# A helical minibinder against ribosomal protein uS7c

The starting design was a 63-residue minibinder that laid two helices against small ribosomal subunit protein uS7c from Chloropicon. All structures and binding effects described here were computed, not measured.

Target sequence: MPRKKSARTLKREVKPDPVFQSVTIQALVNHVLKNGKKRLAYRIVYGAMEQIETQTEQSPLEIVEKAIQNATPSTLVKAKRVRGSTYQTPNTLDPQRGRSFAIRWILQSARSRAGKGMVSKLSQELLDASRQLGGAVKRRDEMHRMAESNRRN

Starting binder sequence: QEKIETYIEKLQGLIIFFMIRVQRYRKKGNSKEFREKFKKDMKKILKNLEKILEDLIKELEEE

Structure prediction before any mutation:
Amino acid sequence: MPRKKSARTLKREVKPDPVFQSVTIQALVNHVLKNGKKRLAYRIVYGAMEQIETQTEQSPLEIVEKAIQNATPSTLVKAKRVRGSTYQTPNTLDPQRGRSFAIRWILQSARSRAGKGMVSKLSQELLDASRQLGGAVKRRDEMHRMAESNRRN
Amino acid sequence: QEKIETYIEKLQGLIIFFMIRVQRYRKKGNSKEFREKFKKDMKKILKNLEKILEDLIKELEEE
Repeated sequence: MPRKKSARTLKREVKPDPVFQSVTIQALVNHVLKNGKKRLAYRIVYGAMEQIETQTEQSPLEIVEKAIQNATPSTLVKAKRVRGSTYQTPNTLDPQRGRSFAIRWILQSARSRAGKGMVSKLSQELLDASRQLGGAVKRRDEMHRMAESNRRN
Repeated sequence: QEKIETYIEKLQGLIIFFMIRVQRYRKKGNSKEFREKFKKDMKKILKNLEKILEDLIKELEEE
């Protein structure tokens, strides 16, 4: 039986962060979160934004938004099962779901960087992504290539 | 009750940002330009804190 949408589901949208009033920043904080340590997550994100502002003398909010926009996929491949067989099919994403993938990839790429401290790694990945560089943008490009190669008649 | 926890989390984020800006001020606070930026940040923090507390008070009054 299909599940009915509820009013609680519609109210589960991410509320904006308390400083920049940005849903995007709060989503980033929520994805950084480990083991319920919300204070550490805020420290990492706001610290990375502080580092971006110090290095570039530009709005860190604008740089984070551009980084996420640049890493946002429009399509992915998705396994679809038809009568016991599994196929890889292109799937178009709405912008909100795409941004969630972008945020996840930015954090994954930041964590894999050489060096010390998540604040510095995140700030560098965000800066690179805002310039169309870095692992998250590369991941988005790979997914687009996979989605295009799986289109069939 | 879950709403009260949400306001606590917002306060935590605001306090963390305040602490980051205070540390920057302690290191760079001699310039006129930076003092103006710091005042702007403090006014923004005060406004956001007021909003969070007003919403929390309303939530408590409606229980």

The binder's first helix ran along a target helix, from Lys38 past Tyr42 and Tyr46 to the acidic Glu50 and Glu53. Both binder helices also met a target loop containing Pro18, Val19 and Phe20. Every mutation below was made in the binder, on the best design so far.

## The middle of the first helix

The first design changed Ile20, which lay against target Tyr46 and Glu50, to Leu. The modelled interaction got weaker. Leucine reached only Tyr46, suggesting that side-chain shape mattered here as well as hydrophobicity.

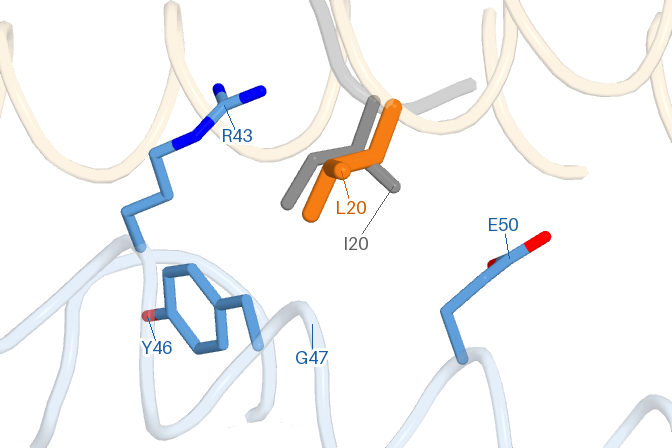
Ile20 to Leu near target Tyr46 and Glu50, with the old side chain gray, the new one orange and target residues blue. Throughout, dashed lines are the polar contacts of just the one model drawn; a bond that most other predictions lack is treated as absent in the text.

The next design combined Leu14 to Phe, Ile16 to Trp and Arg24 to His. Leu14 had touched target Pro18, Ile16 had met Tyr42 and Arg43, and Arg24 had paired with Glu50 and Glu53. It scored far below the start and could not be placed reliably. Added bulk or lost charge could have been responsible.

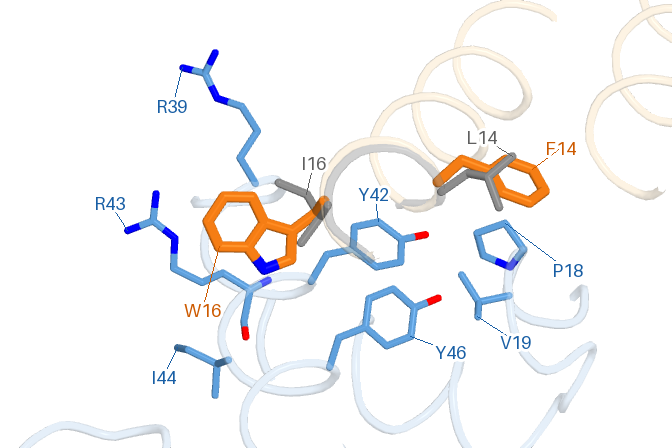
Leu14 to Phe and Ile16 to Trp near target Pro18, Val19, Tyr42 and Arg43.

Phe17, nestled among target Val19, Phe20 and Tyr46, was changed to Leu. This was predicted to diminish binding greatly, and no dependable binding position emerged. Leucine was probably too small to bridge the target's loop and helix.

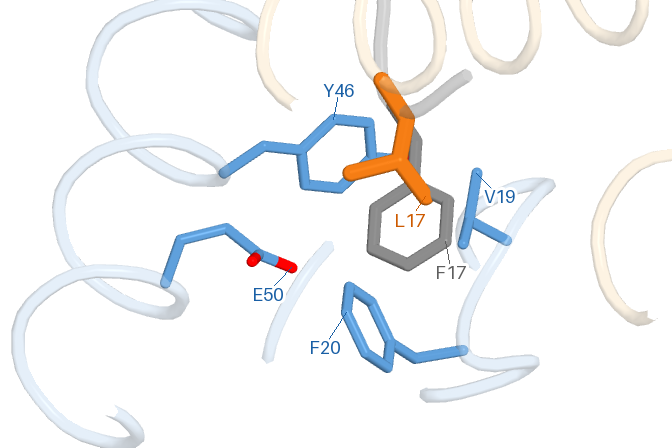
Phe17 to Leu among target Val19, Phe20 and Tyr46.

Phe17 to Met was tested with Met19 to Gln and Ile20 to Val. Of the three original residues, only Met19 lacked a regular target partner. The design was predicted to bind worse. Met17 kept the ring's partners and Gln19 hydrogen-bonded to target Arg43, but Val20 traded Tyr46 for Gly47, and binder Arg21 lost its salt bridge to Glu53. Poorer packing may have outweighed the new bond.

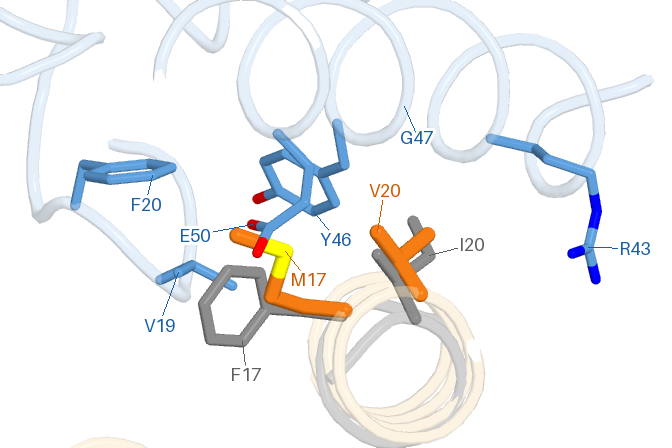
Phe17 to Met and Ile20 to Val near target Val19, Phe20, Tyr46 and Glu50.

Ile20 to Met came with Asn48 to Tyr and Ile52 to Ala. Asn48 had hydrogen-bonded to the backbone of target Pro18 and Val19, while Ile52 only grazed Pro18. The combination was expected to reduce affinity. Met20 touched target Arg43, Tyr46 and Gly47 but not Glu50, Tyr48 exchanged the backbone bonds for packing against Gln21, and Ala52 was out of contact. Losing those bonds was one plausible cause.

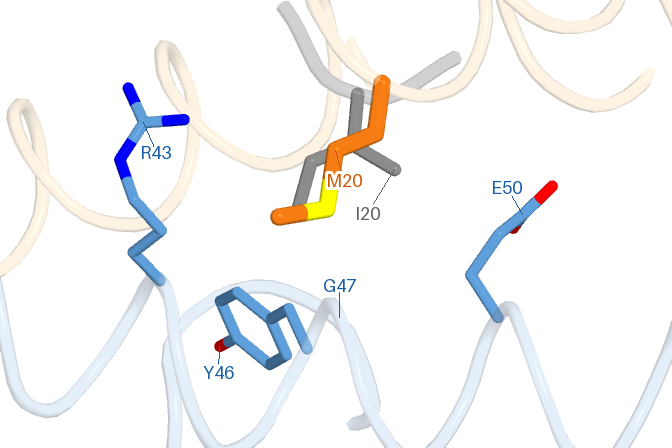
Ile20 to Met beside target Arg43, Tyr46, Gly47 and Glu50.

## Around the target loop and Tyr42

Glu2 to Met, Gly13 to Ala and Lys27 to Arg were introduced together. Only Gly13 had touched the target, brushing Pro18, Val19, Tyr42 and Tyr46. The modelled interaction got stronger, and all three were carried forward. Ala13 rested against target Pro18 and Tyr42, while Met2 and Arg27 made no lasting contact. Alanine may have filled a small gap and steadied the helix, though it was not tested alone.

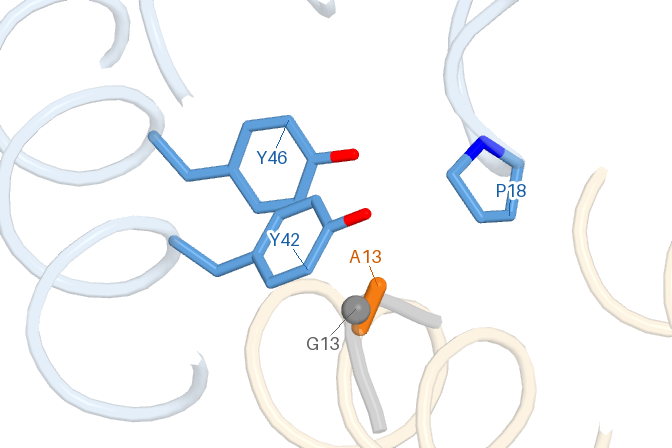
Gly13 to Ala beside target Pro18, Tyr42 and Tyr46.

Leu14 to Phe was then paired with Lys37 to Glu and Asn48 to Ser. The old residues had touched target Pro18, formed a salt bridge with Glu53, and hydrogen-bonded to the loop backbone and Gln21, respectively. This scored below the best design so far. Phe14 added contact with target Val19, but Glu37 and Ser48 lost their partners, probably through mismatched charge and insufficient reach.

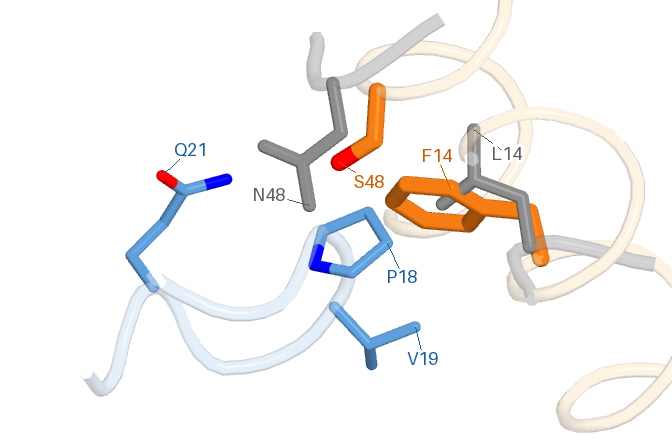
Leu14 to Phe and Asn48 to Ser near target Pro18, Val19 and Gln21.

Glu9 to Leu and Lys44 to Arg replaced residues that had formed a salt bridge with target Lys38 and touched Val19, respectively. The pair was predicted to boost binding and was kept. Leu9 lay against target Lys38 and Tyr42, and Arg44 covered both Val19 and Phe20. Broader packing apparently outweighed the loss of Glu9's salt bridge and of the one between binder Arg24 and target Glu53.

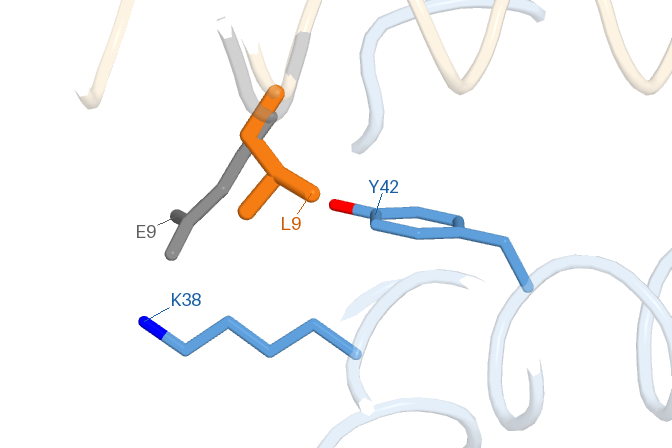
Glu9 to Leu beside target Lys38 and Tyr42.

Phe17 to Lys was combined with Lys37 to Gln. In the best design so far, Phe17 sat against target Val19 and Phe20, and Lys37 only skimmed Glu53. The design was predicted to bind far worse, and its placement was uncertain. A charge in the nonpolar site at position 17 was the likelier cause.

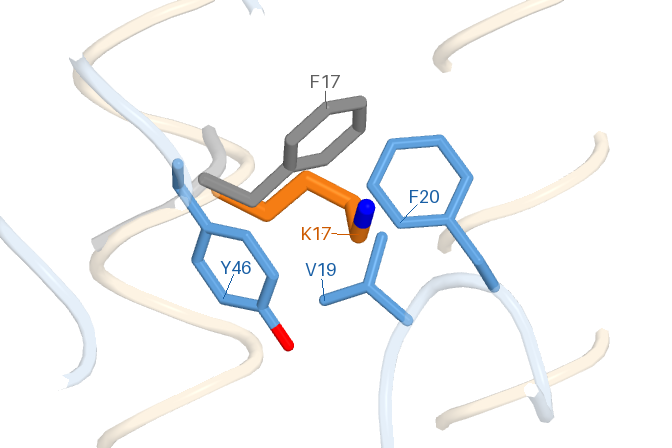
Phe17 to Lys, overlaid on the earlier design's pose, near target Val19, Phe20 and Tyr46.

Leu14 to Gln and Asn48 to Tyr altered a contact with target Val19 and the hydrogen bonds to the loop. The modelled interaction got much weaker. Gln14 bonded to the backbone of target Pro18, but Tyr48 again merely leaned on Gln21, and binder Arg44 left Val19 and Phe20. The grip on the loop appeared to have loosened.

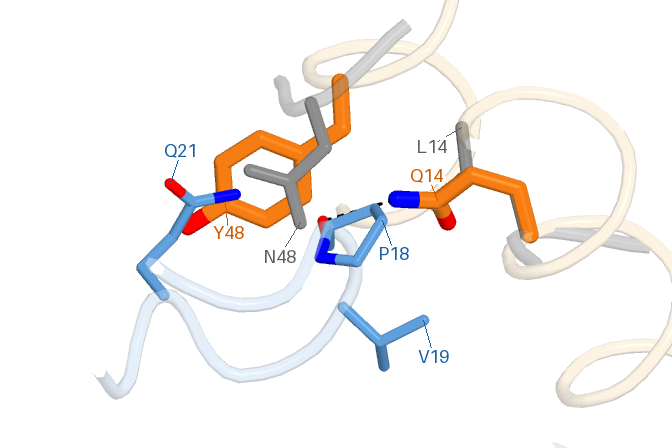
Leu14 to Gln and Asn48 to Tyr near target Pro18, Val19 and Gln21.

Another design combined Leu14 to Phe with Arg27 to Phe. Leu14 touched target Val19, and Arg27 by now paired with Glu50. A large reduction in affinity was expected. Phe14 reached target Pro18 and Val19, while Phe27 found no partner. Binder Arg44 came away from the loop and Asn48 lost its bond to Pro18, so crowding may have compounded the lost salt bridge.

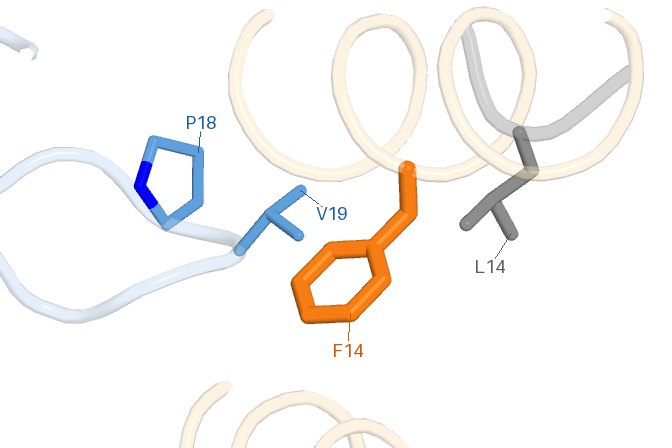
Leu14 to Phe beside target Pro18 and Val19.

## The acidic patch and the loop's edge

Glu33, which sat near the like-charged target Glu57, was changed to Lys. The design was predicted to bind better and became the best design so far. Lys33 formed a salt bridge with Glu57, probably turning repulsion into attraction, although binder Arg21 gave up its pairing with target Glu50.

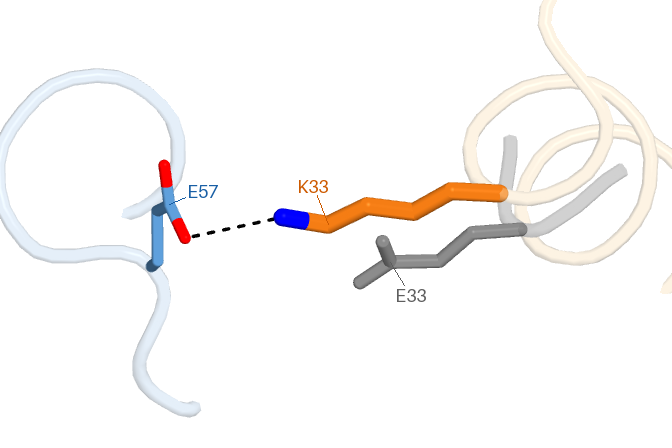
Glu33 to Lys opposite target Glu57.

Leu14, still against target Val19, was changed to Met alone. This was predicted to diminish binding sharply. Methionine touched both Pro18 and Val19, so the contacts did not explain the result.

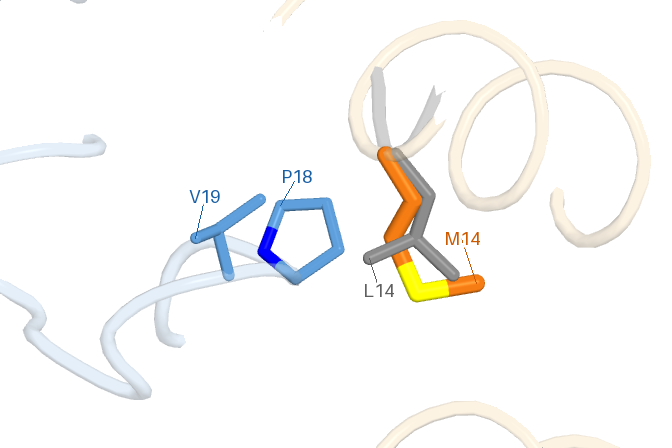
Leu14 to Met beside target Pro18 and Val19.

Lys10 to Asp accompanied Asn30 to Phe and Ile45 to Val. Lys10 had rested on target Pro18, and the other two had no consistent target contact. The modelled interaction got weaker. Asp10 kept Pro18 and paired with target Lys15, while Phe30 and Val45 stayed clear. Binder Arg27 lost target Glu50 and Asn48 lost Gln21, which may have offset the gain.

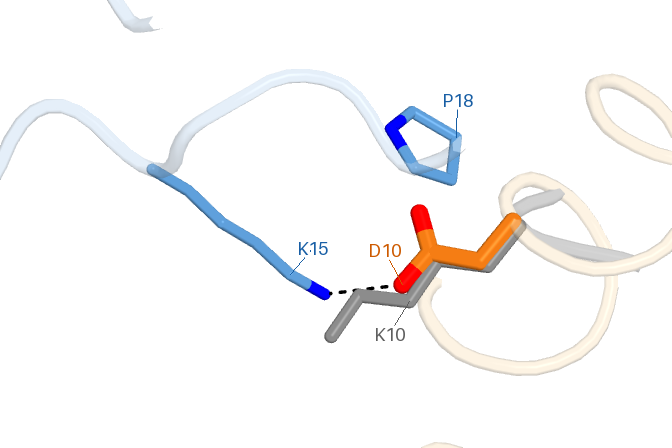
Lys10 to Asp near target Lys15 and Pro18.

Phe17 to Trp was tested with Asp41 to His. Phe17 touched target Val19, Phe20 and Tyr46, whereas Asp41 had no stable partner. Predicted binding was essentially unchanged, and neither mutation was kept. Trp17 retained those contacts and added target Glu50, and His41 hydrogen-bonded to Glu53. Salt bridges from binder Arg27 and Lys37 disappeared, possibly cancelling these gains.

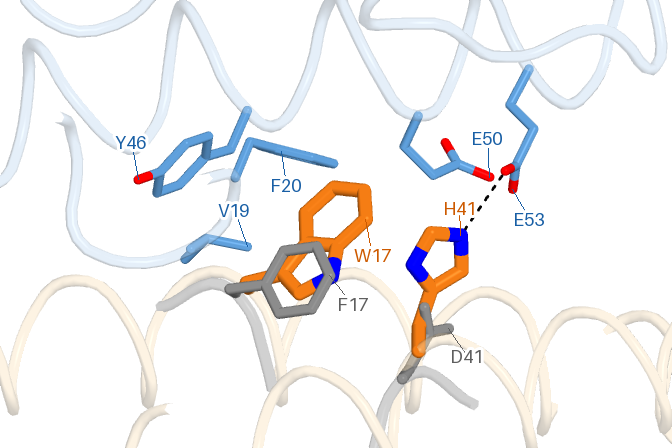
Phe17 to Trp and Asp41 to His near target Val19, Phe20, Tyr46, Glu50 and Glu53.

Gln12 to Ala and Arg44 to Gln changed residues lying against target Arg39 and against Val19 and Phe20, respectively. The pair was expected to reduce affinity. Ala12 still touched Arg39, but Gln44 no longer held the loop, suggesting that position 44 needed a longer side chain.

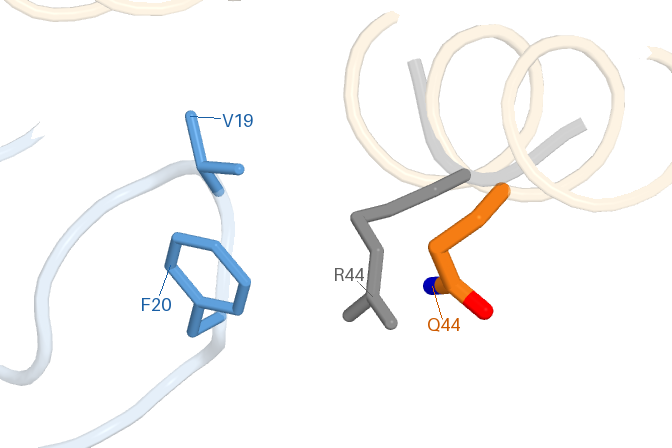
Arg44 to Gln near target Val19 and Phe20.

Asn30, a binder loop residue with no regular target contact, was changed to Phe alone. It scored below the best design so far. Phe30 also stayed away from the target, so contacts offered no explanation. This mutation may have contributed to the earlier decline alongside Lys10 to Asp.

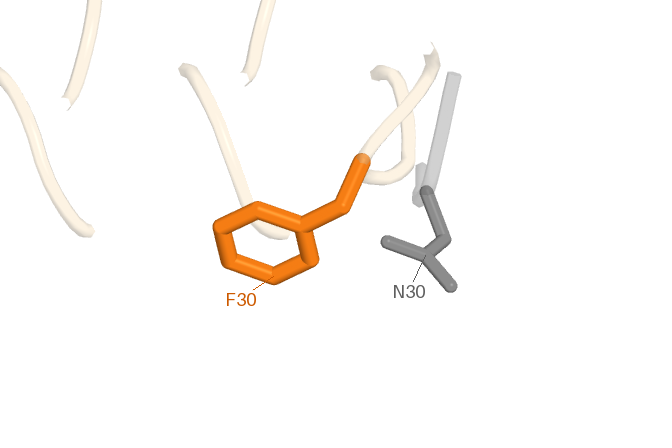
Asn30 to Phe, with no target residue close enough to be drawn.

## The overall interface

The best design overall carried Glu2 to Met, Glu9 to Leu, Gly13 to Ala, Lys27 to Arg, Glu33 to Lys and Lys44 to Arg. It was predicted to bind far better than the start, with a confidently modelled interface.

Final binder sequence: QMKIETYILKLQALIIFFMIRVQRYRRKGNSKKFREKFKKDMKRILKNLEKILEDLIKELEEE

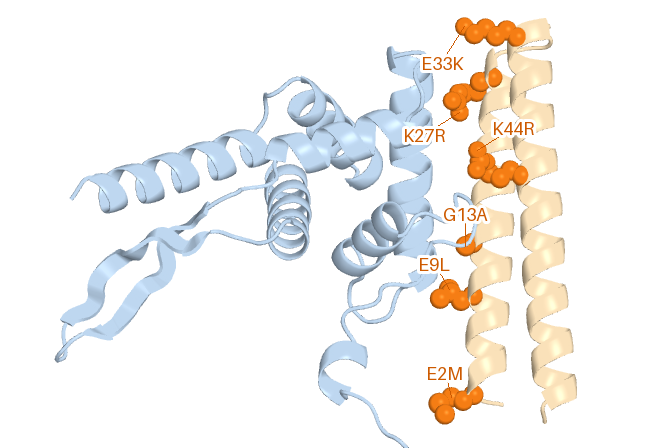
The final complex, with the target pale blue, the binder pale orange and side chains that differ from the start as orange spheres.

The predictions favored a nonpolar strip along the binder's first helix. Position 17 suited an aromatic ring among target Val19, Phe20 and Tyr46, and Ile20 spanned Tyr46 and Glu50 as no replacement did. Leu9, Ala13 and Ile16 covered target Tyr42. At the target loop, the models preferred binder Leu14, the long side chain of Arg44, and the amide of Asn48 for backbone hydrogen bonds. Opposite target Glu50, Glu53 and Glu57, they favored positive charge at binder positions 21, 24, 27, 33 and 37, with the clearest evidence at 33.

The predictions argued against leucine or lysine at 17, acidic residues facing the acidic patch, phenylalanine at 30, and every replacement tried for Leu14, Ile20 or Asn48. Many of these were tested only in combination, so their individual effects remained uncertain.